A binder for this site must cover exposed leucines and valines on neighbouring helices while accommodating the acidic and basic side chains among them. The target is a PA2169 family four-helix-bundle protein from Gilvimarinus, and the binder is a 90-residue minibinder. Every structure and outcome here is computed, not measured.

Target sequence: MFVTHEKIAVEFLLDDLNDLVRSHCDLIATYEDAQKQVRSSQLQELLDQLRLDHRVNIKLLGQLVADHGGELNASPDSGQLPQKMRVIFGSLLSDGAVIRAVHNAEAKLLQEYTRALNNLTYIPGLEAVLESNRLATQRRQGRLQIAISLDD

Starting binder: MSEREELEKILENIKDGFDFLPKEARDKYNEFLEKVKKGEVTEEDIEEFKNYFSKEFEKGEFDREQMQPFVVLFVVLGRYLESLVRRVLR

Folding the sequences together gives this model.
Amino acid sequence: MFVTHEKIAVEFLLDDLNDLVRSHCDLIATYEDAQKQVRSSQLQELLDQLRLDHRVNIKLLGQLVADHGGELNASPDSGQLPQKMRVIFGSLLSDGAVIRAVHNAEAKLLQEYTRALNNLTYIPGLEAVLESNRLATQRRQGRLQIAISLDD
Amino acid sequence: MSEREELEKILENIKDGFDFLPKEARDKYNEFLEKVKKGEVTEEDIEEFKNYFSKEFEKGEFDREQMQPFVVLFVVLGRYLESLVRRVLR
């Protein structure tokens, strides 16, 4: 078996892609709990749309992983509410506080995508999927920011 | 060329890439494209269209060639939505 610089780079990249998938899976769990916490039906619908958007992002990443000979380490429904979020949602928060918590989680994911795109070097087709998901993440953050502003 | 005209051009270019989808989805695509051509597309129209195609994409199973028009679609919609936010903020 021959190993090339491209093969080594792809293996490190597959780890990064699976980390992004895991982040999305945990955000799906976060959205599911946030939907239970908010009282506004309009916010519940927004969160449902944004949760679907995470499933789309995972599917695009999954195709990219498969194209490069890898396997996803997680499914969309296997995510767990992160410990920090468990503490936050356990505190009986206002709708605005719930939306701010979700917004902060999206901001962190945006940083992860920005870092991934800045480190992109050799893989054809990779940039389009990562850019599509970065734009989706940026849009989710923007929609949540509007919702925060309207609640205040 | 305006961002709306660029959106129209890209949507026209990838249209046939969705011929494998059910008629209802193709009709939704053409309805949206017509609004873009007429300059009648709103931010709400884009979000509804994106949500519809997100549902089609999530539930289906697609090969590599079928995936490509979805990637292009999501990129161009994302970029157009980003451009609308910039205009409002200016």

The binder meets the target through helices 3 and 4 and their connecting loop. Each trial mutates the running best, initially the starting binder.

Trial 1. Binder Glu43 forms a salt bridge with target Arg139, and binder Glu82 grazes target Leu135 and Gln138. Would Glu43Tyr with Glu82Asp be considered affinity-maturing?

Result: No, predicted affinity stays about flat, and neither mutation is kept. Tyr43 gives up the salt bridge while Asp82 rests against target Leu135, so loss and gain may cancel.

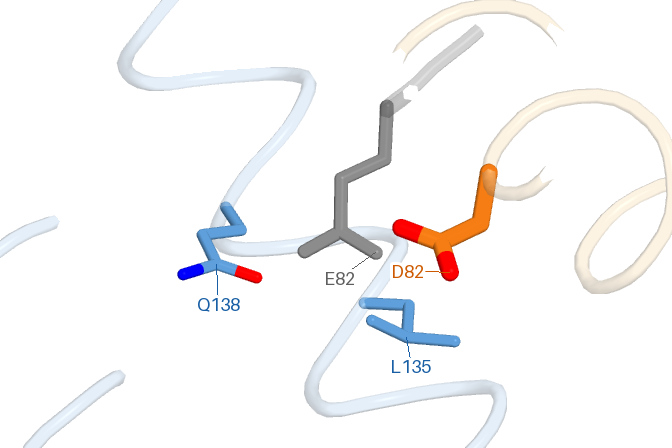
Glu82Asp near target Leu135 and Gln138, with the old side chain gray, the new one orange and target residues blue. In every panel, a dashed line is a polar contact in that particular model; a bond that most other predictions lack is treated as absent in the text.

Trial 2. Binder Lys50 pairs with target Asp53, and binder Leu81 lies against target Arg139. Do Lys50Gln and Leu81Arg strengthen, weaken or preserve binding?

Result: They strengthen it, by this prediction, and both enter the running best. Gln50 and Arg81 contact target Arg139, despite the arginines' like charges. Binder Asn51 gains a hydrogen bond to that residue as binder Glu43 loses its bridge, and binder Glu82 pairs with target Arg134. Removing lysine's charge may help accommodate target Arg139, though neither mutation is tested alone.

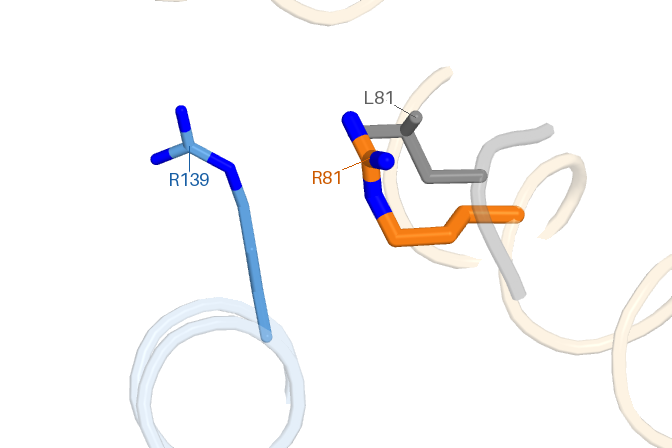
Leu81Arg beside target Arg139.

Trial 3. Binder Lys55 touches target Leu52, and binder Met67 touches target Leu60 and Gln63. How do Lys55Glu and Met67Glu affect binding?

Result: Unfavourably: predicted binding suffers greatly. Those contacts persist, but Glu67 puts a negative charge near target Asp67 and against a leucine, both probably costly.

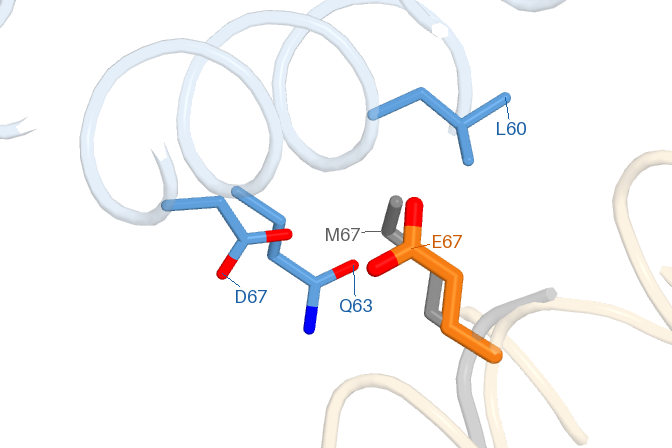
Met67Glu with target Leu60, Gln63 and Asp67.

Trial 4. Binder Phe62, in the loop, brushes target Gln63, and binder Val71 sits against target Ala128. Would Phe62Leu with Val71Ala mature affinity?

Result: No, predicted affinity erodes sharply. No reliable binding arrangement emerges, so new contacts cannot be read. The smaller side chains may leave gaps at the interface or within the binder.

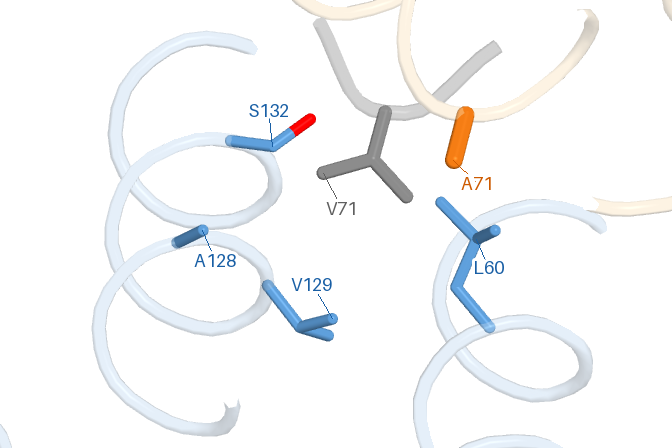
Val71Ala with target Leu60, Ala128, Val129 and Ser132.

Trial 5. Binder Glu47 bridges target Arg139 and Arg143. Binder Glu82 pairs with target Arg134, touches Leu135 and hydrogen-bonds to Gln138. What is the best estimate for Glu47Asp with Glu82Gln?

Result: Modelled binding strengthens, and both mutations join the running best. Asp47 holds both salt bridges, Gln82 retains only packing against target Gln138, and binder Arg79 settles onto target Leu135. The shorter acid may hold the arginines with less flexibility to lose, but the credit cannot be divided.

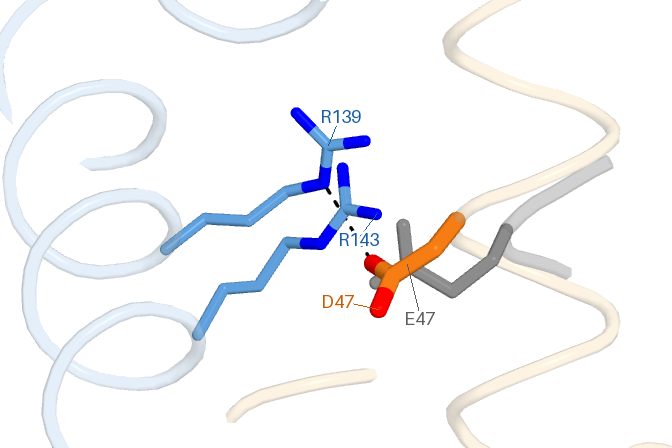
Glu47Asp with target Arg139 and Arg143.

Trial 6. Binder Asp47 bridges target Arg139 and Arg143, while binder Arg79 pairs with target Glu131 and lies on Leu135. What is the effect of Asp47Glu with Arg79Lys?

Result: Unfavourable: computed binding suffers badly. Glu47 keeps both bridges, but Lys79 finds no lasting partner. Lysine may lack the reach and broad charged tip needed there, although the reversal at 47 could also contribute.

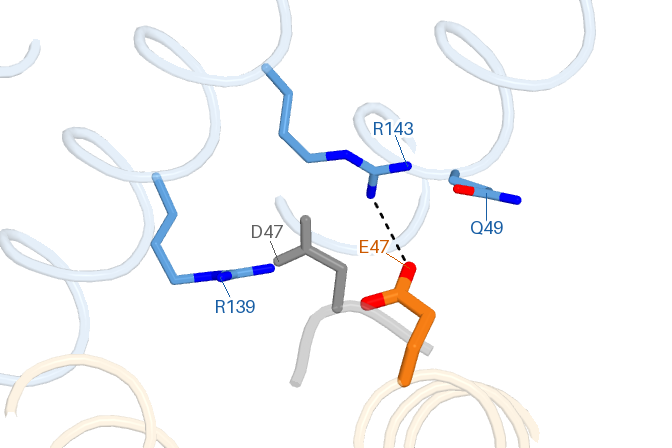
Asp47Glu with target Gln49, Arg139 and Arg143.

Trial 7. Binder Lys55 rests on target Leu52, and binder Val71 on target Ala128 and Val129. Would Lys55Tyr with Val71Leu count as affinity-maturing?

Result: No, expected affinity falls steeply. Tyr55 only skims target Leu52, Leu71 loses target Ala128, and binder Met67 leaves target Leu60. The added bulk may prevent the helices from seating closely.

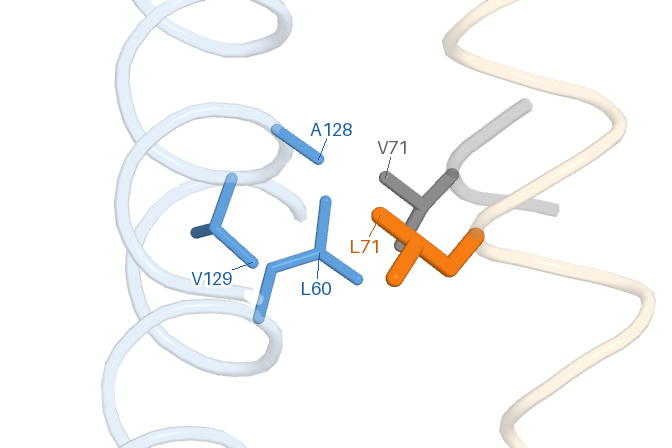
Val71Leu with target Leu60, Ala128 and Val129.

Trial 8. Binder Gly60 makes a backbone hydrogen bond with target Lys59, and binder Met67 contacts target Leu60 and Gln63. Do Gly60Ser and Met67Ile strengthen, weaken or preserve binding?

Result: They weaken it greatly, by this prediction. The binder shifts, Ser60 loses the hydrogen bond, and Ile67 merely grazes target Ile146, Ser149 and Leu150. The loop may need glycine's backbone freedom, or branched isoleucine may fit poorly in methionine's place.

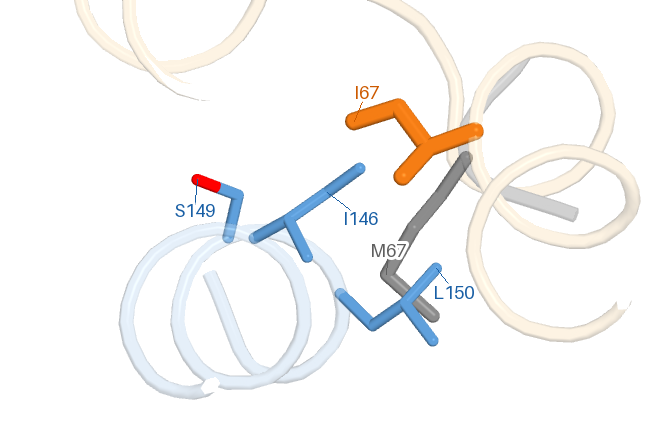
Met67Ile near target Ile146, Ser149 and Leu150, with the old binder laid onto the new pose.

Trial 9. Binder Arg64 lies against target Asp67, and binder Arg79 engages target Glu131 and Leu135. How do Arg64Tyr and Arg79His affect binding?

Result: Unfavourably: predicted binding suffers severely. The binder cannot be placed with confidence. Removing positive charges opposite two target acids is a plausible cause.

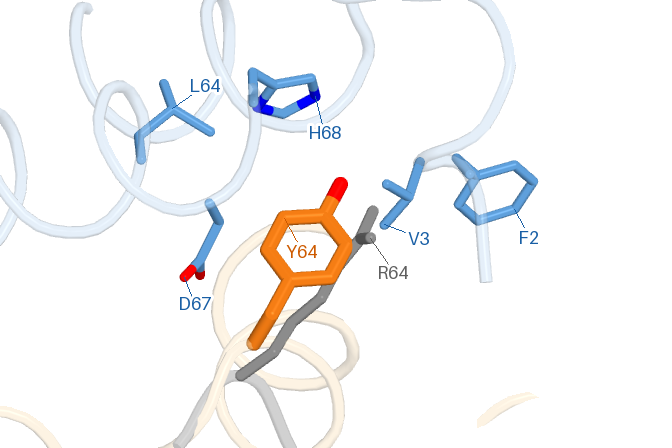
Arg64Tyr with target Leu64, Asp67 and His68.

Trial 10. Binder Phe62 lightly contacts target Gln63, and binder Arg79 holds target Glu131 and Leu135. Would Phe62Tyr with Arg79Asn mature affinity?

Result: No, modelled affinity erodes heavily. Tyr62 keeps the faint contact, whereas Asn79 loses the salt bridge and scarcely reaches target Leu135. A short, neutral side chain probably cannot do either of arginine's jobs.

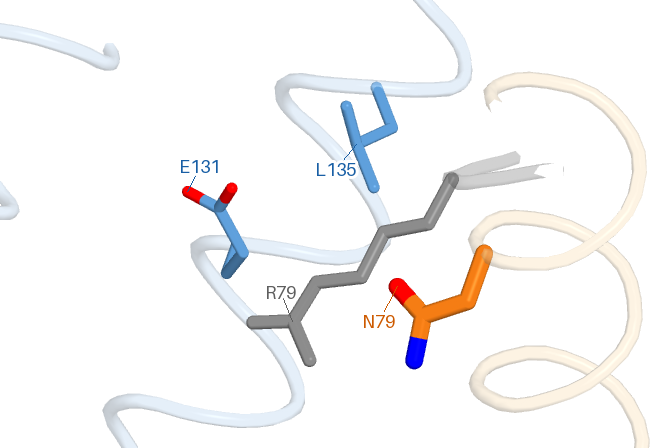
Arg79Asn with target Glu131 and Leu135.

Trial 11. Binder Asn51 touches target Gln49, and binder Met67 spans target Leu60 and Gln63. What is the best estimate for Asn51Glu with Met67Ala?

Result: Predicted binding weakens greatly. Glu51 stays against target Gln49, but Ala67 reaches only target Gln63, and binder Asp47 loses target Arg143. Alanine seems too short to cover the leucine, and the added acid may disturb the nearby charge pairs.

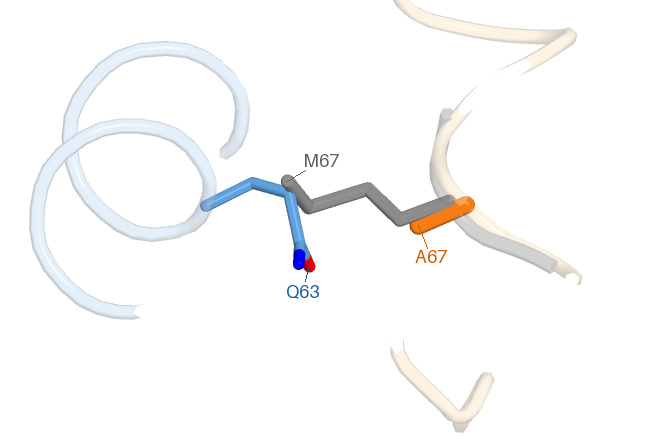
Met67Ala beside target Gln63, with the old binder laid onto the new pose.

Trial 12. Binder Phe74 skims target Val56, Leu60 and Ser132, while binder Arg79 meets target Glu131 and Leu135. What is the effect of Phe74Tyr with Arg79Ile?

Result: Unfavourable: computed binding is far poorer. In a shifted pose, Tyr74 presses on target Val56 and Leu60 and makes a backbone hydrogen bond with Ser132. Ile79 has no steady contact, however, and binder Asp47 loses target Arg143. The lost salt bridges may outweigh the added packing.

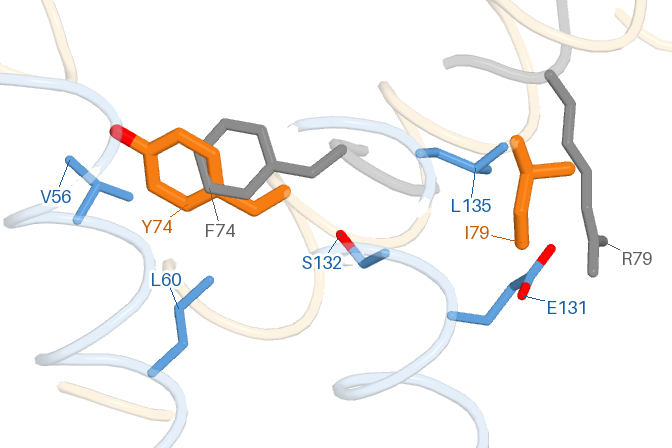
Phe74Tyr and Arg79Ile with target Val56, Leu60, Glu131, Ser132 and Leu135.

Trial 13. Binder Asp47 pairs with target Arg139 and Arg143, and binder Arg81 lies along the former. Would Asp47Thr with Arg81Asn be affinity-maturing?

Result: No, predicted affinity drops sharply. Asn81 still touches target Arg139, but Thr47 offers it only a hydrogen bond, and both bridges vanish. The target's arginines probably need an acid opposite them.

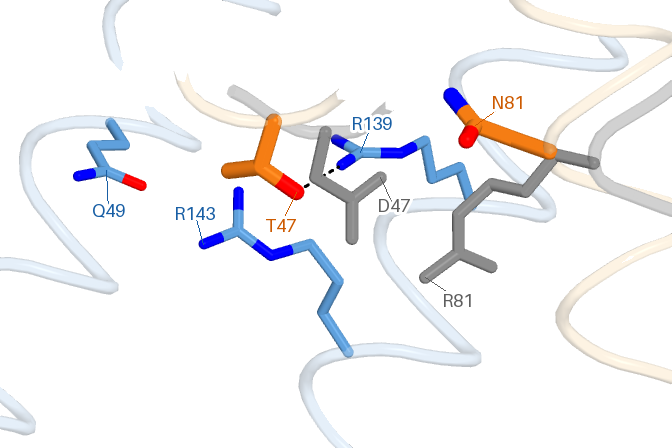
Asp47Thr and Arg81Asn with target Gln49, Arg139 and Arg143.

Trial 14. Binder Phe57 covers target Val56, Lys59 and Leu60, with a backbone hydrogen bond to that lysine, and binder Gln82 touches target Gln138. Do Phe57Thr and Gln82His strengthen, weaken or preserve binding?

Result: They weaken it severely, by this prediction. The complex is too uncertain to show contacts, but threonine is probably too small and polar to replace the ring on this hydrophobic patch.

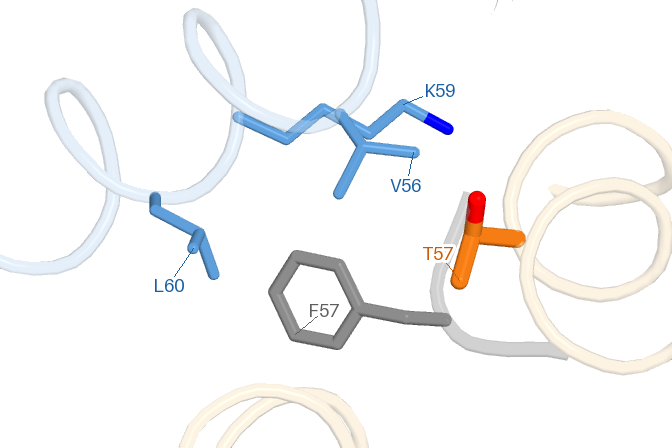
Phe57Thr with target Val56, Lys59 and Leu60.

Trial 15. Binder Ser54 grazes target Asp53 and Val56, and binder Glu61 just reaches target Lys59. How do Ser54Ala and Glu61Phe affect binding?

Result: Unfavourably: modelled binding suffers greatly. Ala54 meets target Leu52, while Phe61 finds no stable partner. Further away, binder Asp47 loses target Arg143 and binder Arg79 leaves target Leu135. The local contacts do not explain so large a decline.

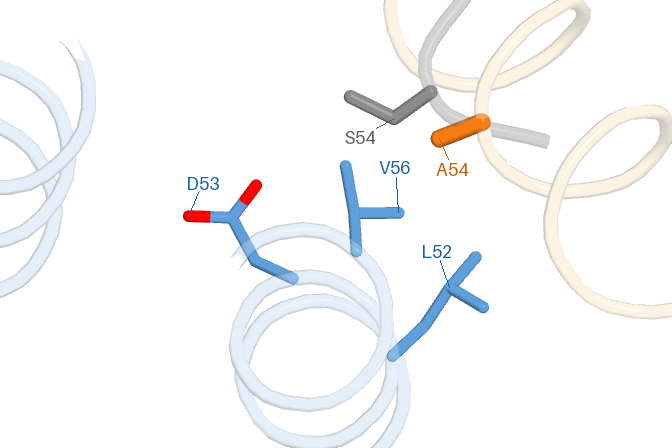
Ser54Ala with target Leu52, Asp53 and Val56.

The overall best is the design from trial 5, carrying Glu47Asp, Lys50Gln, Leu81Arg and Glu82Gln. It is predicted to bind far better than the start, with a confidently modelled interface.

Final binder: MSEREELEKILENIKDGFDFLPKEARDKYNEFLEKVKKGEVTEEDIDEFQNYFSKEFEKGEFDREQMQPFVVLFVVLGRYRQSLVRRVLR

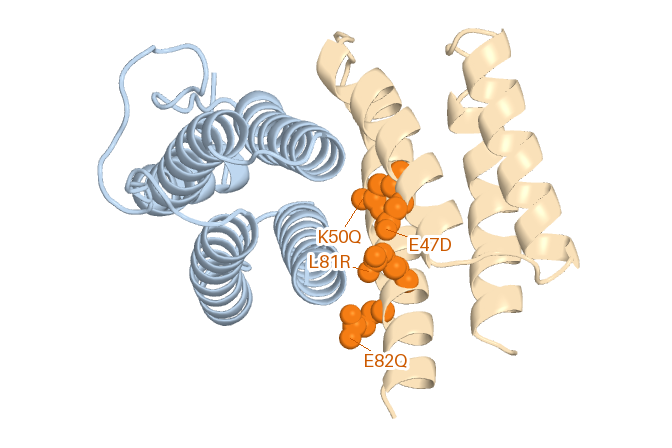
The final complex, with the target pale blue, the binder pale orange and side chains that differ from the start as orange spheres.

What does this target want from a binder? The predictions favour a hydrophobic centre flanked by matched charges, though paired mutations leave each residue's share uncertain. At the centre, they favour an aromatic ring at binder position 57 over target Val56 and Leu60, a flexible methionine at 67 against target Leu60 and Gln63, and a valine at 71 against target Ala128 and Val129. Binder Gly60 supplies a backbone hydrogen bond with target Lys59.

On the flanks, they favour a short acid at binder position 47 facing target Arg139 and Arg143, and arginine at 79 for target Glu131 and Leu135. Neutral glutamines at 50 and 82 and arginine at 81 accompany the predicted gains. The changes to avoid, by these predictions, are neutralising position 47, replacing Arg79 even with lysine, shrinking Phe57, resizing Val71, and putting an acidic, branched or tiny side chain at 67.